Q: What are the two proteins, and how does the starting design sit?

A: The target is stage VI sporulation protein F from Negativicoccus succinicivorans, possibly just one domain of it: MEKMEMLRQLTDQIDMEQVQDLYRRFKAGEINQSDYEAKVRSLVETVGAKVTGAPLTEEQTQEMTQMVITSGQQLGATLGNNEILNKLKNTLP

The binder is a nanobody that starts as: QVQLQESGGGLVQAGGSLRLSCAASGSTSSNLMLTWYRQAPGKQREWVATMVMGVYMEYASSVEGRFTLSRDNAKNTVYLQMNSLKPEDTAVYYCNLRRKGRDYWGQGTQVTVSS

Predicted complex (target, then binder):
Amino acid sequence: MEKMEMLRQLTDQIDMEQVQDLYRRFKAGEINQSDYEAKVRSLVETVGAKVTGAPLTEEQTQEMTQMVITSGQQLGATLGNNEILNKLKNTLP
Amino acid sequence: QVQLQESGGGLVQAGGSLRLSCAASGSTSSNLMLTWYRQAPGKQREWVATMVMGVYMEYASSVEGRFTLSRDNAKNTVYLQMNSLKPEDTAVYYCNLRRKGRDYWGQGTQVTVSS
């Protein structure tokens, strides 16, 4: 399976809402970095096996996990900024 | 249901620049896989560039080094910065969003590069 096709199928199935929630929990101190990364890796492994019909290689798993982590952090940073603005709005007047 | 709107096309002299936008509405999720295609009159639609998860980009060899993908998550918009434009870049540019196994297409934006 070509890399771009695998990425397309991964993005079809990966639950980015769950990834964003994991990032939020990590930033809130509810889980540590190791637990956060392991949970994202587990999601990638599960989806990868489903879409390819076989376990991902270690190289594929590491690369795709890093893409998902980076994407979730970028999305989480956007949501975090909105939460800060909402809190400021609620504490003013 | 996702709706896509391309914008930013126009007429530009060779060597010039344009920035295309693909704005998504009707869904709150991120643009997980967004692809730009282009089609010149009488030609097949040609792949230009793909952004995966906002962080992984691939470009067609004909545009690599001249075109750059970026995104603004707050606006749910992906940009295609087109520099050093050539007459052969003249085409209607379409964005495609792939989400949960479905493809969504915009209506296209015309880019015309004069010599």

Numbering is sequential along each chain, with no antibody scheme. Every structure and change in binding described here is predicted, not measured.

The nanobody lies against target helices. Its CDR2 residues Val52, Met53, Val55 and Tyr56 cover a largely nonpolar patch that includes target Met4, Leu7, Met67 and Val68. In CDR1, Met33 rests on target Met4 and Arg8. From CDR3, Arg98 forms a salt bridge with target Asp12, close to the like charge of target Arg8. Each mutant is compared with the best design so far, the parent sequence.

Q: What does p.Met53Leu do in CDR2?

A: It ranks better and becomes the parent sequence. Like methionine, leucine touches target Thr11, Met16 and Val68 and keeps a backbone hydrogen bond to target Ser71. It also reaches target Met67, while binder Val55 takes over the packing against Ser71. The branched, less flexible side chain may fit this hydrophobic spot more snugly.

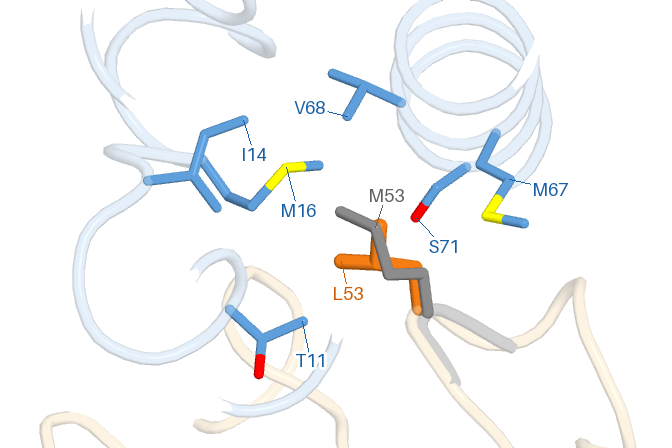
p.Met53Leu near target Thr11, Met16, Met67, Val68 and Ser71, with the old side chain gray, the new one orange and target residues blue. The close-ups each come from a single predicted structure, whose polar contacts are dashed; some don't hold up in repeat predictions, and the text doesn't count them.

Q: And p.Ser30Leu/p.Met33Phe in CDR1?

A: This mutant outperforms its parent in silico, and both mutations carry forward. Phe33 retains methionine's contacts with target Met4 and Arg8 and adds Leu7, while binder Arg98 now packs against target Asp12. Ser30 only grazed the target, and Leu30 has no stable contact. The broad aromatic ring is the likelier contributor, though the pair is not separated.

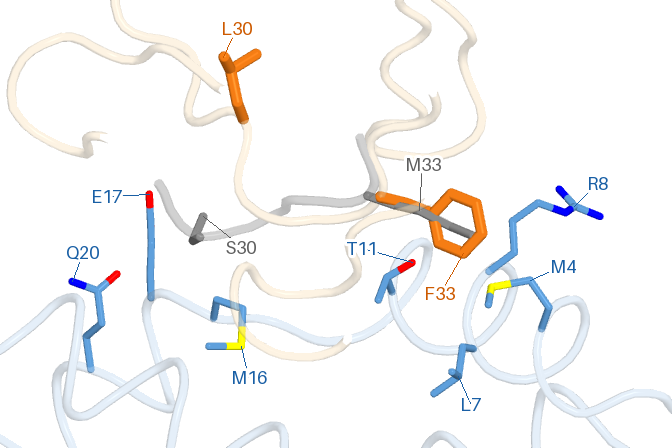
p.Ser30Leu/p.Met33Phe, with target Met4, Leu7, Arg8, Met16, Glu17 and Gln20.

Q: How does p.Leu53Arg/p.Arg98Lys fare?

A: It is far inferior by the score, and no reliable binding pose emerges. Arginine at 53 puts a charge where leucine sat among nonpolar target side chains, and lysine at 98 may not reproduce arginine's salt bridge to target Asp12. Either could be responsible.

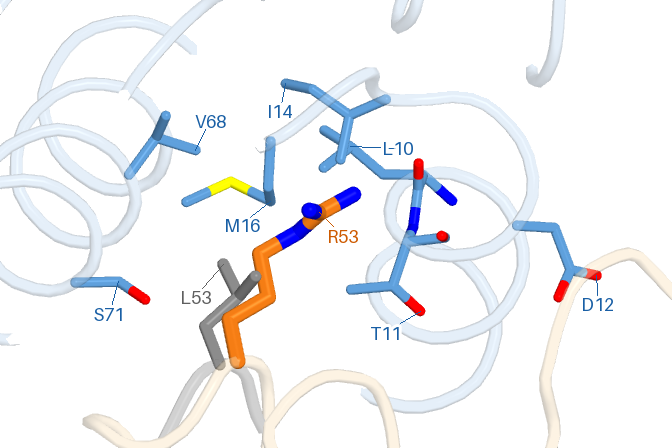
p.Leu53Arg laid onto the earlier design's pose, near target Thr11, Met16, Val68 and Ser71.

Q: What about p.Phe33Leu/p.Gly101His?

A: The pair is predicted to be very harmful. Leu33 holds target Arg8 but lets go of Met4 and Leu7. In CDR3, His101 keeps glycine's backbone hydrogen bond to target Asp12 and adds packing and another hydrogen bond there. Binder Tyr56 loses the hydrogen bond it makes to target Lys3 in the parent, and binder Arg98 stops packing on target Arg8. Reduced hydrophobic coverage is a plausible cause.

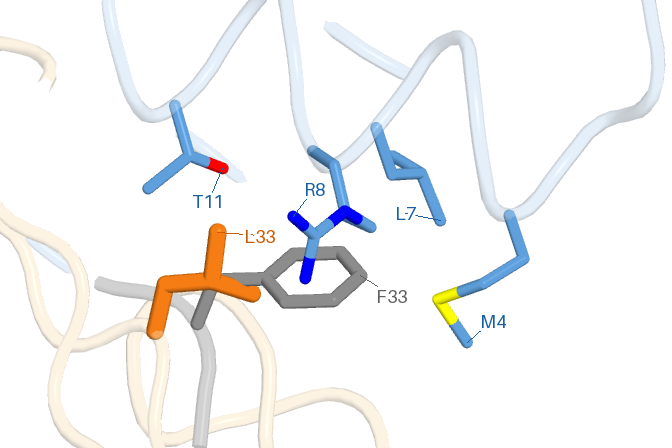
p.Phe33Leu, with target Met4, Leu7, Arg8 and Thr11.

Q: What happens with p.Val52Gly in CDR2?

A: It ranks much worse. Valine packs against target Leu7, which glycine hardly reaches. Binder Leu53 picks up Leu7 but leaves target Met16, and binder Tyr56 loses its hydrogen bond to target Lys3. Removing the side chain probably leaves a gap and loosens the loop.

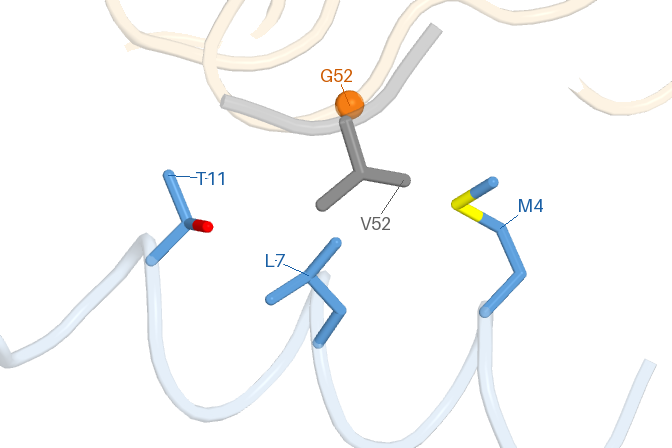
p.Val52Gly, with target Met4, Leu7 and Thr11.

Q: And p.Gly101Met in CDR3?

A: It is predicted to be harmless but no improvement, so the parent sequence stays. The backbone hydrogen bond to target Asp12 survives and methionine adds packing there, while binder Arg98 loses its packing on target Arg8. A backbone bond needs no particular side chain, which may explain the tolerance. This also casts suspicion on Leu33 in the earlier pair, although histidine is not tested alone.

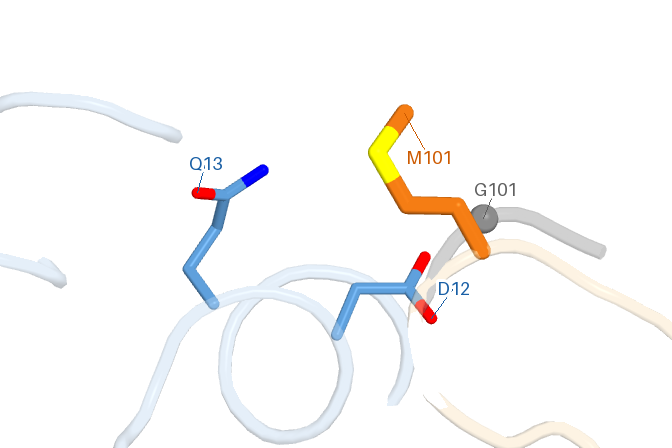
p.Gly101Met beside target Asp12 and Gln13.

Q: What comes of p.Phe33Asp/p.Val55Leu?

A: It underperforms badly in silico. Asp33 trades the ring's packing for a hydrogen bond to target Thr11. Leu55 keeps valine's contacts with target Thr70 and Ser71 but exchanges Met67 for Gln74. The pose shifts, and binder Tyr56 leaves target Lys3 and Leu7. New hydrogen bonds form elsewhere, but apparently cannot make up for the lost packing.

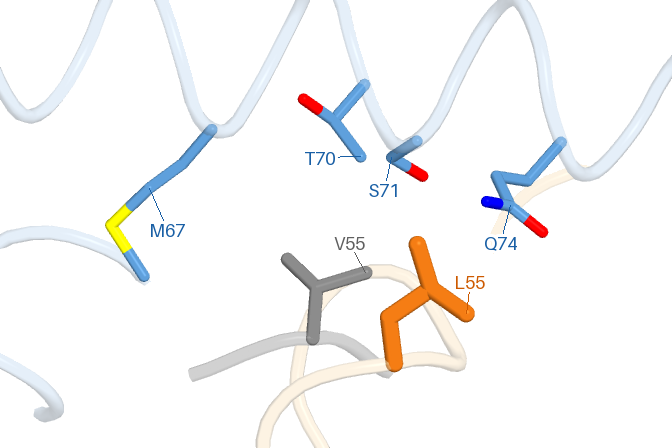
p.Val55Leu, with target Met67, Thr70, Ser71 and Gln74.

Q: How does p.Leu32Val/p.Tyr56Arg compare?

A: It ranks about level and is not kept. Arg56 still packs on target Leu7 and Met67. It gives up tyrosine's hydrogen bond to target Lys3, now a nearby like charge, but forms a salt bridge with target Glu63, so gains and losses may cancel. In CDR1, Val32 loses leucine's faint contact with target Thr11 and Met16.

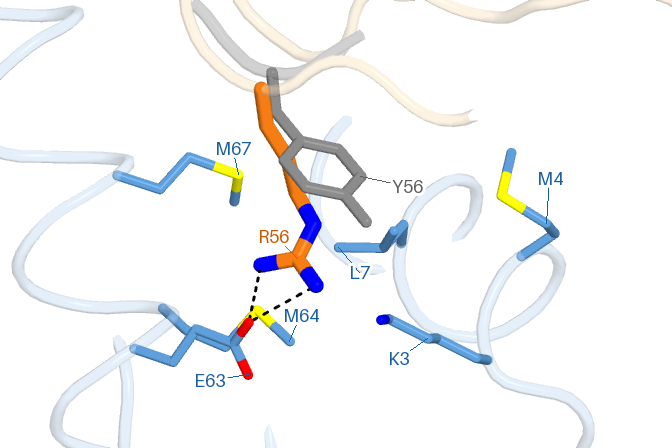
p.Tyr56Arg, with target Lys3, Leu7, Glu63 and Met67.

Q: And p.Tyr56Phe?

A: It is inferior by the score. The ring still packs on target Lys3, Leu7 and Met67, but without the hydroxyl, the hydrogen bond to Lys3 disappears. Taken with the arginine mutant, this suggests that position 56 benefits from a polar tip on a side chain long enough to pack.

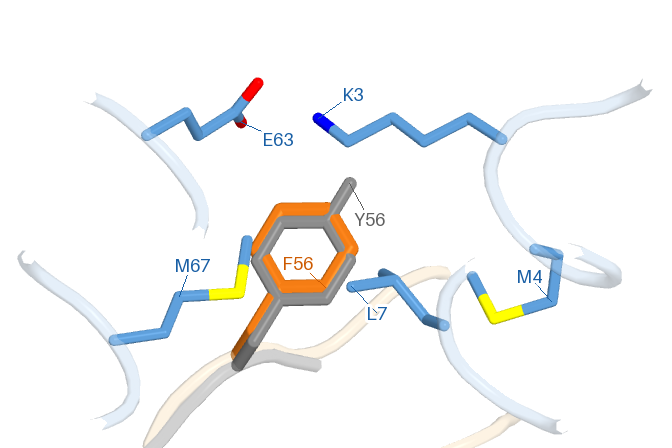
p.Tyr56Phe, with target Lys3, Leu7 and Met67.

Q: What is predicted for p.Phe33Glu/p.Arg98Gln?

A: It ranks far worse, and the model cannot place it with confidence. Glutamate replaces the ring that covered target Met4, Leu7 and Arg8, and neutral glutamine cannot form a salt bridge with target Asp12. Both losses could matter.

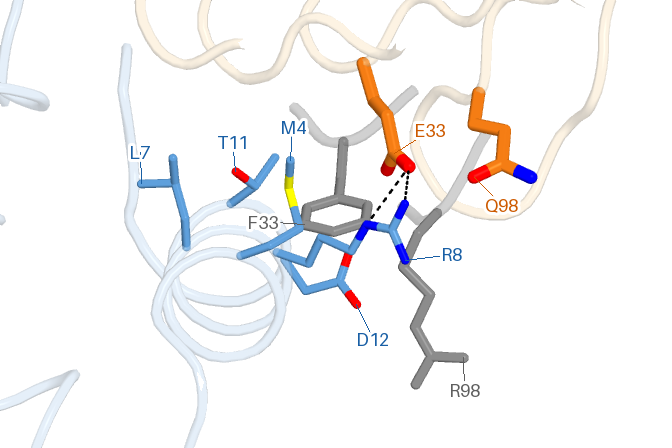
p.Phe33Glu/p.Arg98Gln, with target Met4, Leu7, Arg8 and Asp12.

Q: What does p.Leu53Met do in the present parent sequence?

A: This reversion underperforms in silico. Methionine touches target Ser71 in place of Met67, and binder Arg98 loses its packing on target Asp12. Leucine thus comes out ahead in both backgrounds, consistent with a better fit against Met67.

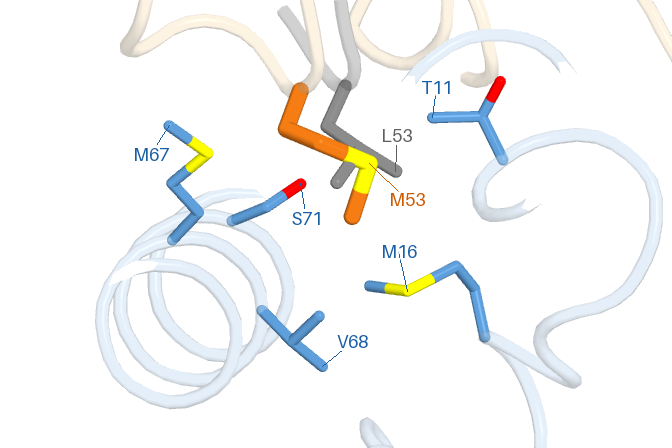
p.Leu53Met, with target Thr11, Met16, Met67, Val68 and Ser71.

Q: And p.Leu32His in CDR1?

A: It is essentially tied by the score and is not adopted. Leucine skims target Thr11 and Met16, and histidine skims only Thr11. In this parent, the position seems too peripheral for its chemistry to matter much.

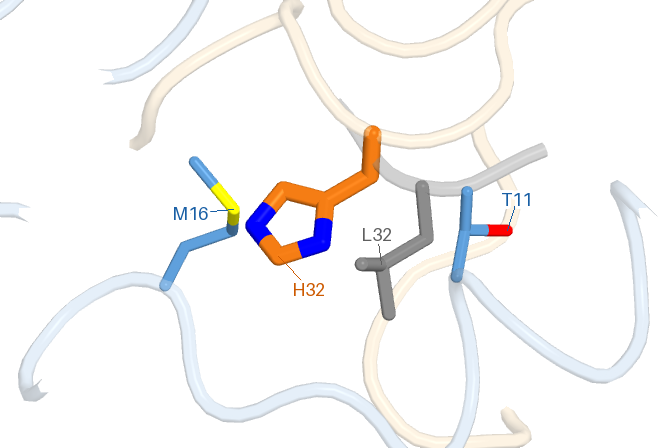
p.Leu32His near target Thr11 and Met16.

Q: What about p.Val52Phe?

A: It is predicted to be strongly harmful. The ring extends beyond target Leu7 to Met4 and Arg8, but the pose shifts. Binder Phe33 moves off Met4 and Leu7 toward target Thr11 and Asp12, and binder Val55 loses target Met67. With glycine also faring poorly, this site appears to suit a modest side chain that fills the space without crowding its neighbors.

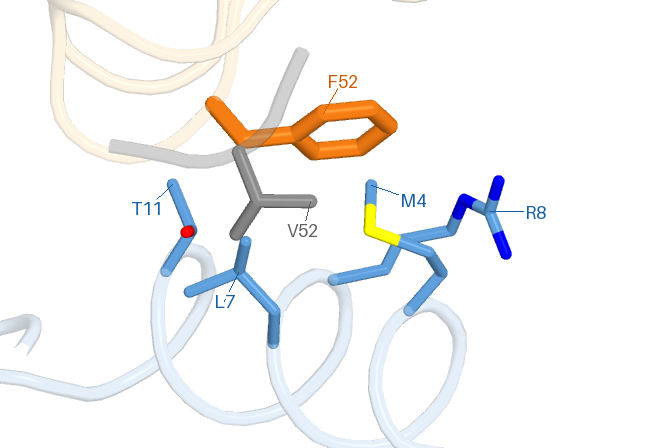
p.Val52Phe, with target Met4, Leu7, Arg8 and Thr11.

Q: How does p.Val55Glu/p.Lys100Met turn out?

A: It falls far below the parent sequence by the score. Glu55 keeps target Thr70 but loses Met67 and Ser71. Binder Leu53 loses target Met16 and its backbone bond to Ser71, and binder Tyr56 its bond to target Lys3. Position 100 in CDR3 only brushes target Asp12 either way, so a charge beside the nonpolar patch is the more likely cause.

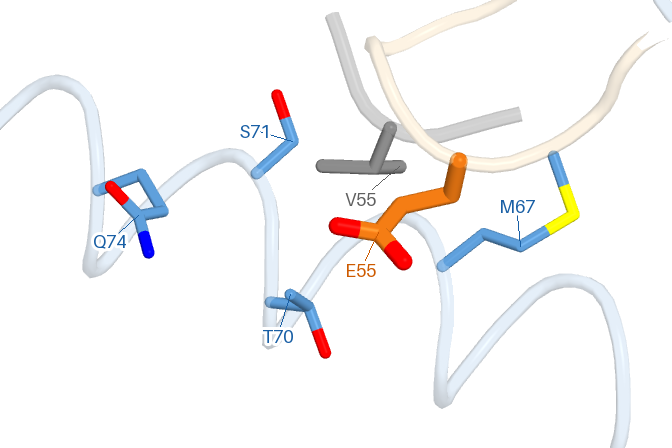
p.Val55Glu, with target Met67, Thr70, Ser71 and Gln74.

Q: And p.Tyr56Ile?

A: It ranks much worse. Isoleucine retains target Met67 but loses Lys3 and Leu7. In CDR3, binder Arg98 loses its packing on target Asp12, and binder Gly101 its backbone bond to that residue. Isoleucine presumably lacks both the reach and the polar tip that tyrosine and arginine offer.

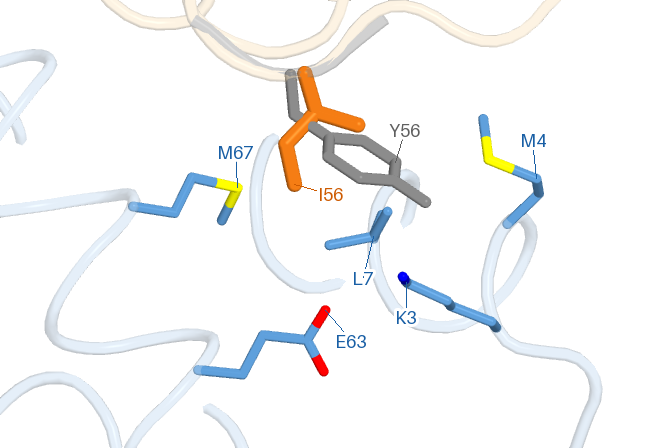
p.Tyr56Ile, with target Lys3, Leu7 and Met67.

Q: What does p.Asn31Pro/p.Arg102Val do?

A: It is superior by the score, and both mutations join the parent sequence. Asn31 only grazed target Leu75, and neither Pro31 nor either residue at 102 in CDR3 makes lasting contact. Instead, binder Leu30 now packs on Leu75 and binder Leu32 on target Thr11 and Met16, while binder Leu53 releases Met16. Proline may hold CDR1 in a favorable shape, but a contribution from Val102 cannot be excluded.

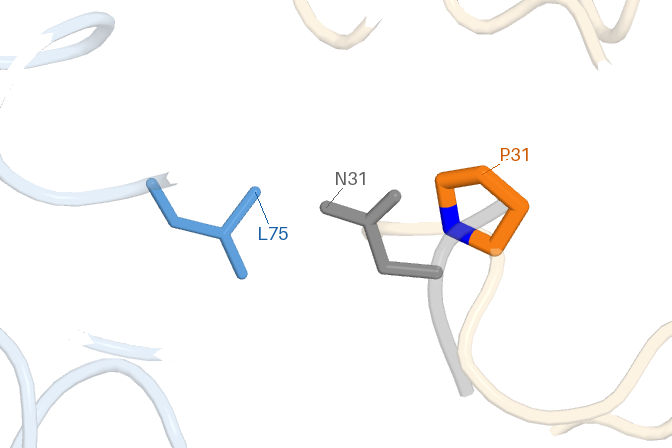
p.Asn31Pro near target Leu75.

Q: And p.Arg99Val in CDR3?

A: It performs about equally in silico and is not kept. Arginine has only a glancing contact with target Asp12, and valine has no steady one. Unlike its neighbor Arg98, Arg99 forms no salt bridge, so there is probably little to lose.

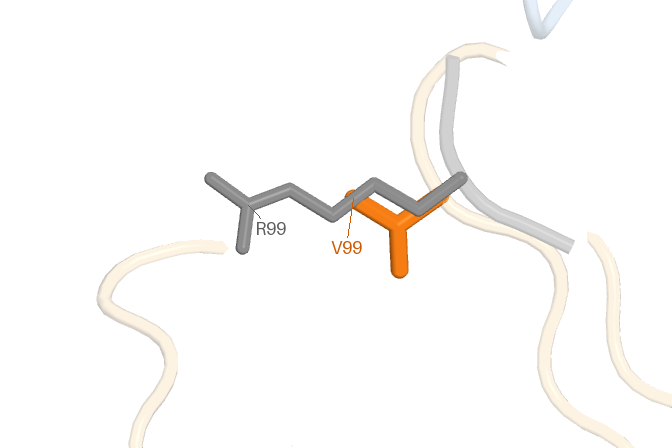
p.Arg99Val, with no target residue close enough to be drawn.

Q: Which design is best overall?

A: The one carrying p.Ser30Leu/p.Asn31Pro/p.Met33Phe/p.Met53Leu/p.Arg102Val ranks far better than the start and has a confidently predicted interface. Its sequence is: QVQLQESGGGLVQAGGSLRLSCAASGSTSLPLFLTWYRQAPGKQREWVATMVLGVYMEYASSVEGRFTLSRDNAKNTVYLQMNSLKPEDTAVYYCNLRRKGVDYWGQGTQVTVSS

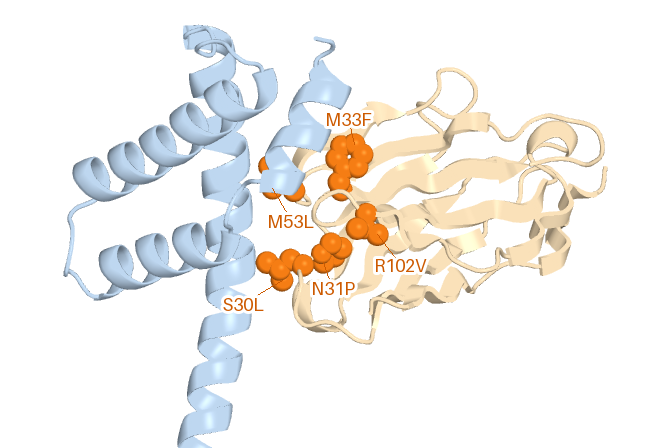
The final complex, with the target pale blue, the binder pale orange and side chains that differ from the start as orange spheres.

Q: What does this target want from a binder?

A: The predictions favor close hydrophobic packing with a few well-placed polar contacts. That means an aromatic Phe33 over target Met4, Leu7 and Arg8, a compact Val52 on target Leu7, and Leu53 against target Thr11, Met67 and Val68, its backbone bonded to Ser71. Val55 adds a small nonpolar side chain on target Met67 and Thr70. Position 56 does best with length and a polar tip, as in tyrosine reaching target Lys3.

At the edges, the favored design holds target Asp12 with binder Arg98 and the backbone of Gly101, and lays binder Leu30 and Leu32 on the target on either side of Pro31. Binder positions 32, 99 and 101 tolerate some change.

The predictions argue against making position 52 much smaller or larger, or shortening 56. Charges at 33, 53 or 55, leucine at 33 and replacements of Arg98 also look best avoided, though that evidence comes only from paired mutations.